# Fitting a minibinder to the loops of a Cu-Zn superoxide dismutase

The chemical problem at this site on the Cu-Zn superoxide dismutase from Idiomarinaceae is that it offers very little grease. It consists mostly of loops rich in glycine and polar residues, so a binder has to work with exposed backbone, scattered charges and a proline ring, all while competing with water. The structures described here were modelled, and every effect on binding is a prediction drawn from them rather than a measurement.

Target sequence: MKKLILGVIPALMLSACGESGTADVLHQAGIEEYTTAMVATEGNDVTGMVTFRRTGDGIAVTAHIEGLQPNQQHGFHIHQYGDCSAPDGTSAGGHFNPESTRHGGRDHDERHVGDLGNLEANENGEAHVEFIDDRLQMDGPHSILGRGVIVHAQADDFESQPTGDAGSRLSCGVIGVAD

Starting binder: QTLREVFKKYVGNPAEFKKDLEKYIGAEIAGYSDEELEEILEEALAESKDPKDTVEDLLSYIRYLLKKRRQ

The 71-residue binder met the target with its fifth helix and the loop leading into it. Each mutant was made from the running best, initially this starting design, and compared with it.

## The loop and the fifth helix

The first mutant combined Thr54 to Ile with Arg63 to His. Thr54, in the binder's loop, had only grazed target Thr90, Gly93, Gly94 and Arg169, while Arg63, on the helix, brushed target Ser100. Relative to the running best, the pair was predicted to be highly detrimental to binding. No reliable complex emerged, and such faint original contacts did not explain the loss or show which mutation caused it.

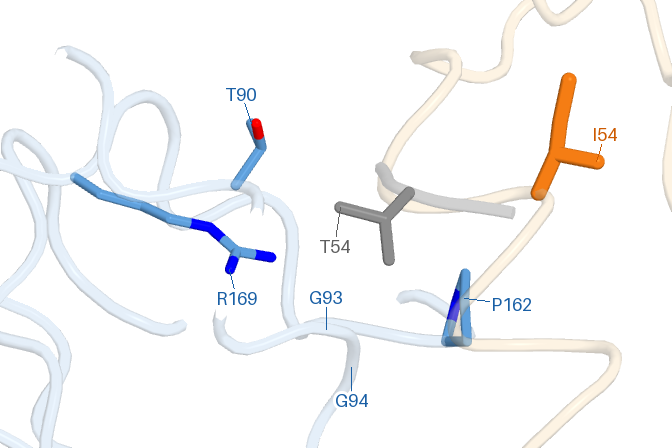
Thr54 to Ile, overlaid on the earlier pose near target Thr90, Gly93, Gly94 and Arg169, with the old side chain gray, the new one orange and target residues blue. Only one of the repeated predictions is pictured each time, with dashes for its possible hydrogen bonds; a bond that most other predictions lack is treated as absent in the text.

Next came Thr54 to His with Asp57 to Tyr. Unlike the lightly engaged Thr54, helix residue Asp57 had formed a salt bridge with target Arg169, hydrogen bonded to the His95 backbone and rested against Pro162 and Thr163. With these mutations, the binder was expected to bind far less readily, and it could not be placed with confidence. Swapping a compact carboxylate for a bulky neutral ring was a plausible cause, though His54 may have contributed.

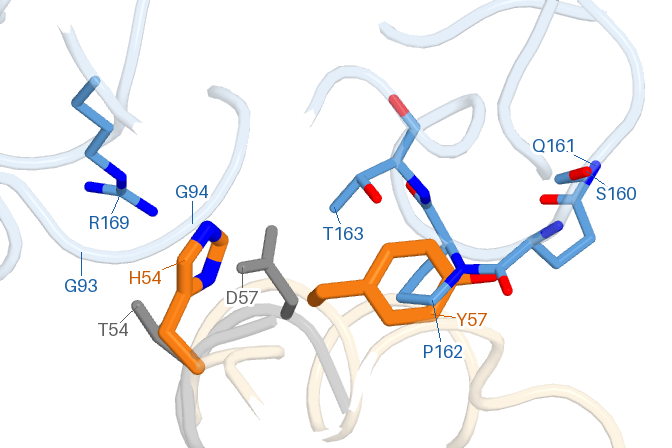
Asp57 to Tyr and Thr54 to His, overlaid on the earlier pose near target Gly94, Pro162, Thr163 and Arg169.

Asp53 to Gln altered a loop residue that lay against target Pro162 and Thr163 and hydrogen bonded to the latter. This mutant was predicted to bind much more loosely, with no dependable pose. Glutamine can also hydrogen bond, so the short reach or the charge of aspartate probably mattered more than polarity alone.

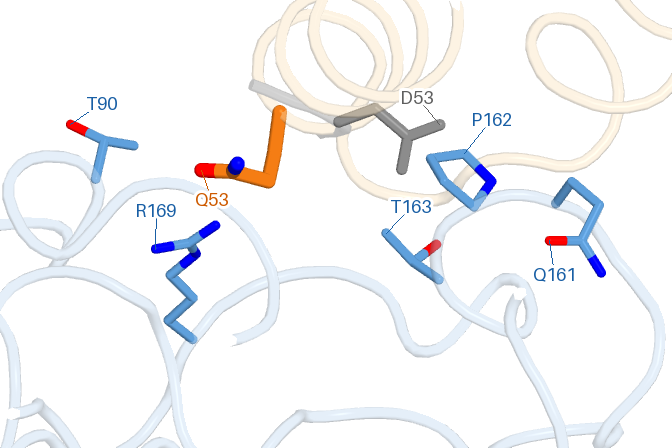
Asp53 to Gln, beside target Gln161, Pro162, Thr163 and Arg169.

Leu58 to Ala trimmed a helix residue that had just skimmed target Pro162. Here the computed affinity was roughly preserved. Ala58 made no lasting target contact, binder Leu3 came to rest on Pro162, and binder Lys52 lost touch with target Ser168. The leucine apparently added little to the interface, and the mutation was not kept.

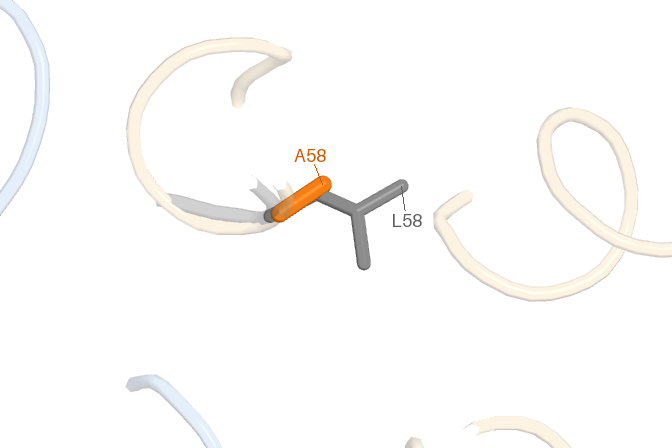
Leu58 to Ala, with no target residue close enough to be drawn.

Tyr61 to Thr replaced an aromatic ring on the helix that had leaned on target Gln161. Predicted binding got much worse, and the model settled on no convincing arrangement. Threonine retains a hydroxyl but probably could not reach as far or cover as much surface, and its branched side chain is also less comfortable in a helix.

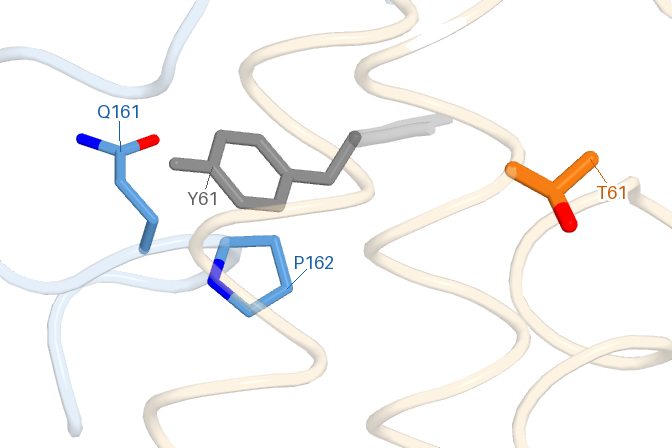
Tyr61 to Thr, overlaid on the earlier pose beside target Gln161 and Pro162.

Lys52 to Ser shortened a loop residue that had lain along target Gly167 and Ser168. Against the target, the serine form was predicted to perform far better than the running best. Ser52 kept the Gly167 contact and hydrogen bonded to the Ser168 backbone, while binder Asp50 gained a hydrogen bond to the backbone of target Ala166. Removing a flexible positive side chain near target Arg169 may have let the loop settle closer. This mutant became the running best.

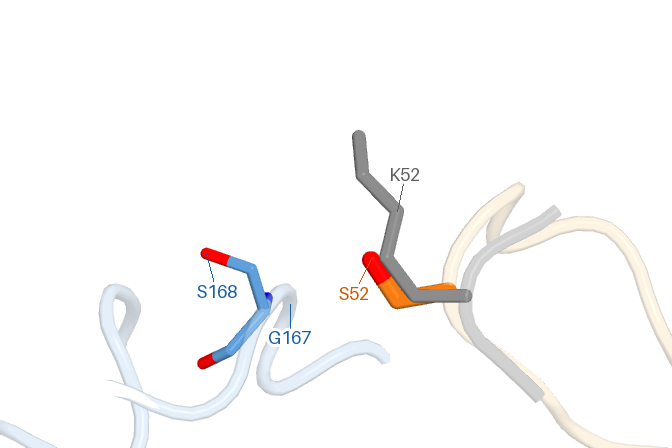
Lys52 to Ser, beside target Gly167 and Ser168.

## The acidic pair at the start of the helix

Asp57 to Gln changed, on its own, the binder residue that paired with target Arg169 and the His95 backbone. The mutation was predicted to be strongly detrimental to binding. Gln57 still touched target Pro162 and Thr163 and added Gly94, but both the salt bridge and the backbone hydrogen bond disappeared, and binder Glu56 lost its contact with target Gly93. Occupying the space was evidently a poor substitute for supplying the charge.

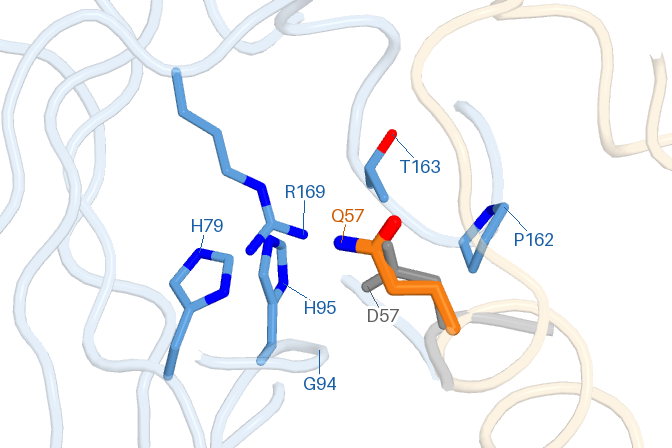
Asp57 to Gln, among target Gly94, His95, Pro162, Thr163 and Arg169.

Glu56 to Gln turned the neighbouring acid into an amide of nearly the same shape. Its only steady target contact had been Gly93. The binder was now expected to bind much less readily, and no trustworthy pose was found. That modest contact did not explain so large an effect. The negative charge may have mattered at longer range, or by stabilising the amino end of the helix.

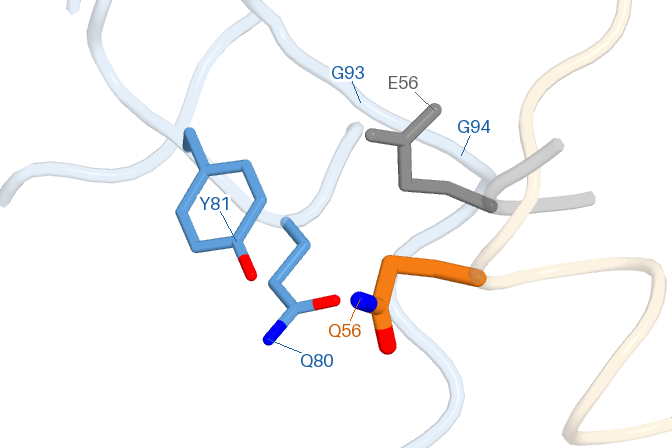
Glu56 to Gln, near target Gln80, Tyr81, Gly93 and Gly94.

Glu56 to Asp and Asp57 to Gly then changed both the Gly93 contact and the partner of target Arg169. This mutant was predicted to bind more loosely than the running best. Asp56 stayed against Gly93 and hydrogen bonded to the target's Gly94 backbone, as did binder Thr54, which also met Gly93. Gly57 only skimmed Gly94 and Pro162, and binder Ser52 traded its earlier contacts for a hydrogen bond to the target's Gly167 backbone. The new bonds may have partly offset the missing salt bridge, since the loss was milder than with Gln57.

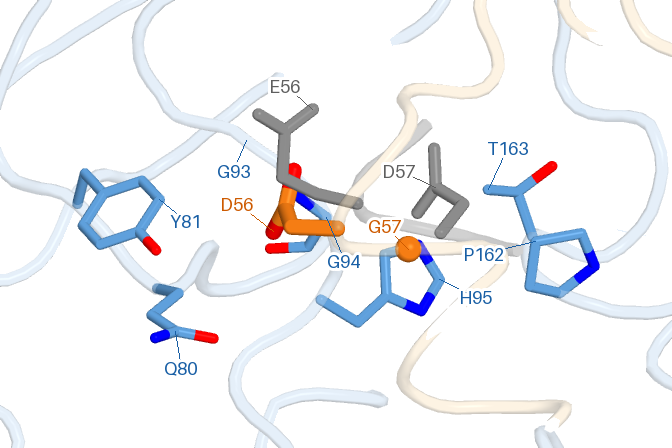
Glu56 to Asp and Asp57 to Gly, near target Gly93, Gly94, His95 and Pro162.

## The loop contact and the glycine patch

Tyr24 to Ile came together with Ser52 to Tyr. Tyr24, on the binder's second helix, had no regular target contact, whereas Ser52 touched target Gly167 and bonded to the Ser168 backbone. Where these mutations were made, predicted affinity climbed. Ile24 remained away from the target, and Tyr52 lay against Gly167 and Ser168 without the hydrogen bond. A flat ring can cover the backbone that a glycine leaves exposed, making Tyr52 the more obvious explanation, but neither mutation was tested alone. Both were carried forward in the new running best.

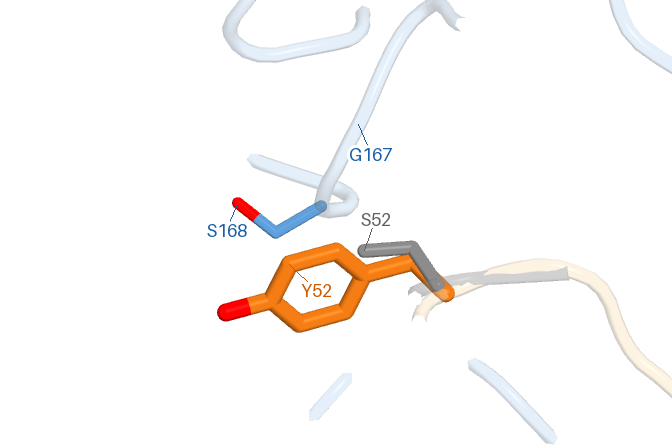
Ser52 to Tyr, beside target Gly167 and Ser168.

Phe7 to Leu was paired with Glu56 to Phe. Phe7, in the binder's first helix, had stood clear of the target, and Glu56 had rested on target Gly93. For this pair, modelled binding got far worse. Leu7 stayed out of the interface, while Phe56 kept Gly93 and reached target Tyr81. The extra aromatic contact may not have made up for the lost charge, although Leu7 could also have disturbed the binder's fold.

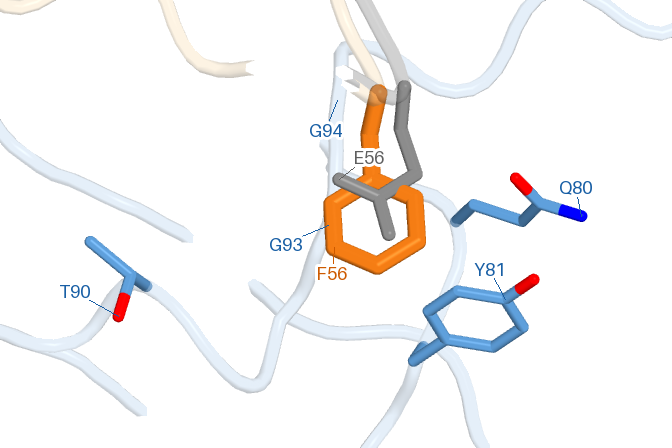
Glu56 to Phe, near target Tyr81, Thr90, Gly93 and Gly94.

Glu56 to Phe appeared again, this time with Ser48 to Ala, at a loop position that grazed target Gln161 and Pro162. This form was predicted to perform worse than the running best, though less severely than the previous mutant. Ala48 grazed the same residues, and Phe56 again met target Tyr81 and Gly93. Neither mutant isolated the phenylalanine, but together with Gln56 they suggested that this position preferred an acid.

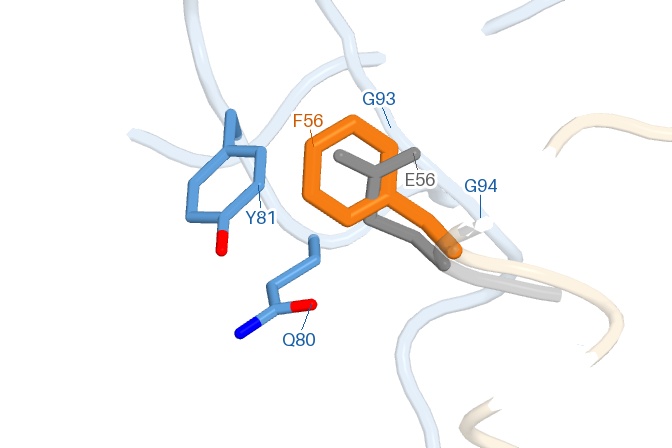
Glu56 to Phe, near target Gln80, Tyr81, Gly93 and Gly94.

## Along the helix and around its edges

Gly12 to Lys was combined with Ser60 to Asp. Gly12 sat in a binder loop with no steady target contact, and Ser60 hydrogen bonded from the helix to target Asn97. The combination was computed to be very detrimental to binding. Lys12 made no lasting contact, and Asp60 kept the hydrogen bond while pressing against Asn97, so the contacts gave no clear reason. Either shielding a new charge from water or replacing a flexible loop glycine could have been costly.

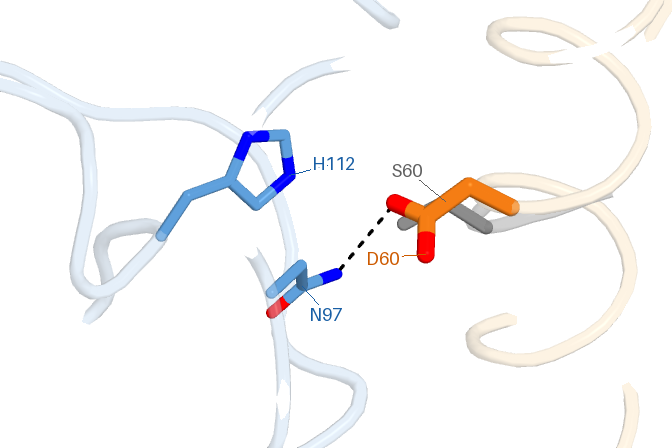
Ser60 to Asp, beside target Asn97 and His112.

Glu47 to Asp came with Asp57 to Asn. Glu47, on the binder's fourth helix, had brushed target Gln161, while Asp57 still paired with target Arg169 and lay against Pro162 and Thr163. With both in place, the binder was expected to bind far less readily. Asp47 brushed Gln161 as before, and Asn57 touched Gly94, Pro162 and Thr163 and bonded to the His95 backbone, but made no salt bridge. Binder Asp50 took over the hydrogen bond to target Thr163 from Asp53, and binder Thr54 met target Thr90. Asparagine is nearly the size of aspartate, so charge again looked important, though Asp47 could not be excluded.

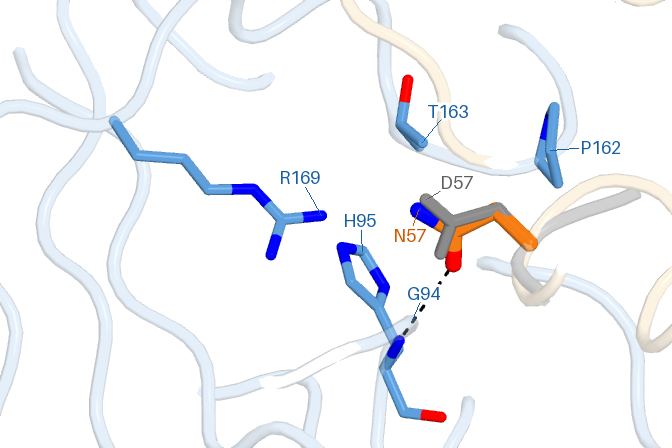
Asp57 to Asn, among target Gly94, His95, Pro162, Thr163 and Arg169.

Ile29 to Thr changed a residue on the binder's third helix that made no persistent target contact. The mutant was predicted to bind about as tightly as the running best. Thr29 also stayed off the interface, which probably explained the indifference, and it was not carried forward.

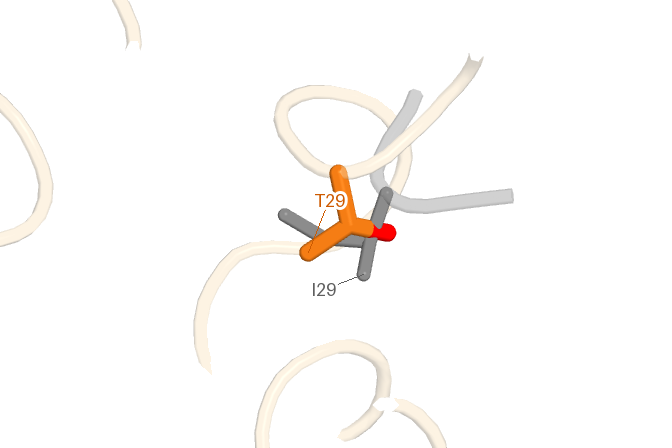
Ile29 to Thr, with no target residue near enough to be drawn.

Asp53 to Ser and Tyr61 to Arg altered two binder residues that rested on target Pro162. Asp53 had also hydrogen bonded to target Thr163, and Tyr61 had covered Gln161. With this pair, predicted affinity fell sharply and no credible pose remained. The effects could not be separated, but each position had already responded badly to a single mutation, which suggested that this loop wanted both the short acid and the ring.

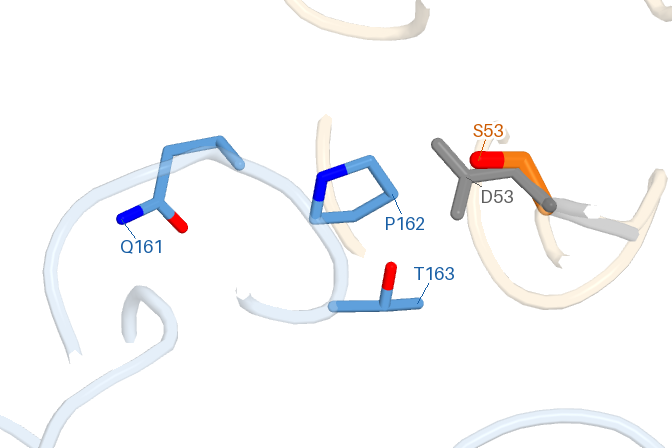
Asp53 to Ser and Tyr61 to Arg, overlaid on the earlier pose beside target Gln161, Pro162 and Thr163.

Arg63 to Asn shortened a helix residue that had made only fleeting contact with target Ser100. Predicted binding got worse, even though Asn63 formed a hydrogen bond to Ser100. The contacts did not account for the decline. Asparagine is a poorer helix former than arginine, and an exposed hydrogen bond may have repaid little of that cost.

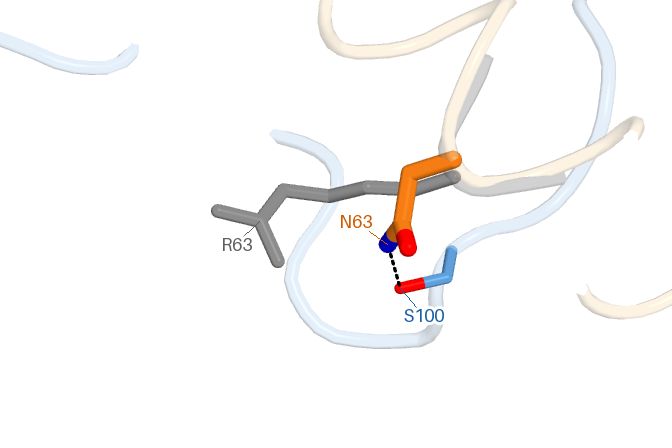
Arg63 to Asn, beside target Ser100.

## What this target wants from a binder

The best design overall carried Tyr24 to Ile and, by way of serine, Lys52 to Tyr. It was predicted to bind far better than the starting design, with a confidently modelled interface.

Final binder: QTLREVFKKYVGNPAEFKKDLEKIIGAEIAGYSDEELEEILEEALAESKDPYDTVEDLLSYIRYLLKKRRQ

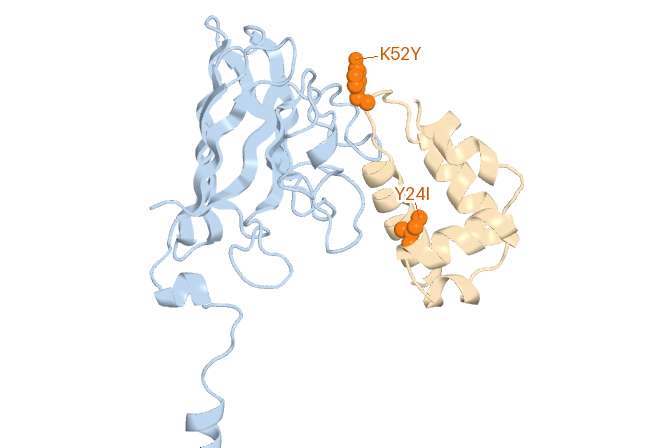
The whole final complex, with the target pale blue, the binder pale orange and side chains that differ from the start shown as orange spheres.

The predictions favored a cluster of binder acids: Asp57 paired with target Arg169, Asp53 hydrogen bonded to target Thr163, and Glu56 lying over target Gly93. Binder Asp50 bonded to the backbone of target Ala166 and Gly167 despite the like charge of nearby Asp165, though it was never mutated.

Around those acids, the models favored an aromatic ring at binder position 61, covering target Gln161 and Pro162, and a neutral residue at 52, either serine to bond with the Ser168 backbone or tyrosine to lie along Gly167 and Ser168. Further up the helix, they supported keeping Arg63 and the small Ser60 beside target Asn97. Binder Tyr64, against target Ser100, Thr101 and Arg102, and Lys67, bonded to the target's Glu99 backbone, completed the interface but went untested.

The predictions argued against neutralising the acids at binder positions 53, 56 and 57, even with similar amides, against removing the ring at 61, and against lysine at 52. An added hydrogen bond or aromatic contact did not reliably improve predicted binding, particularly when it came at the price of one of those charges.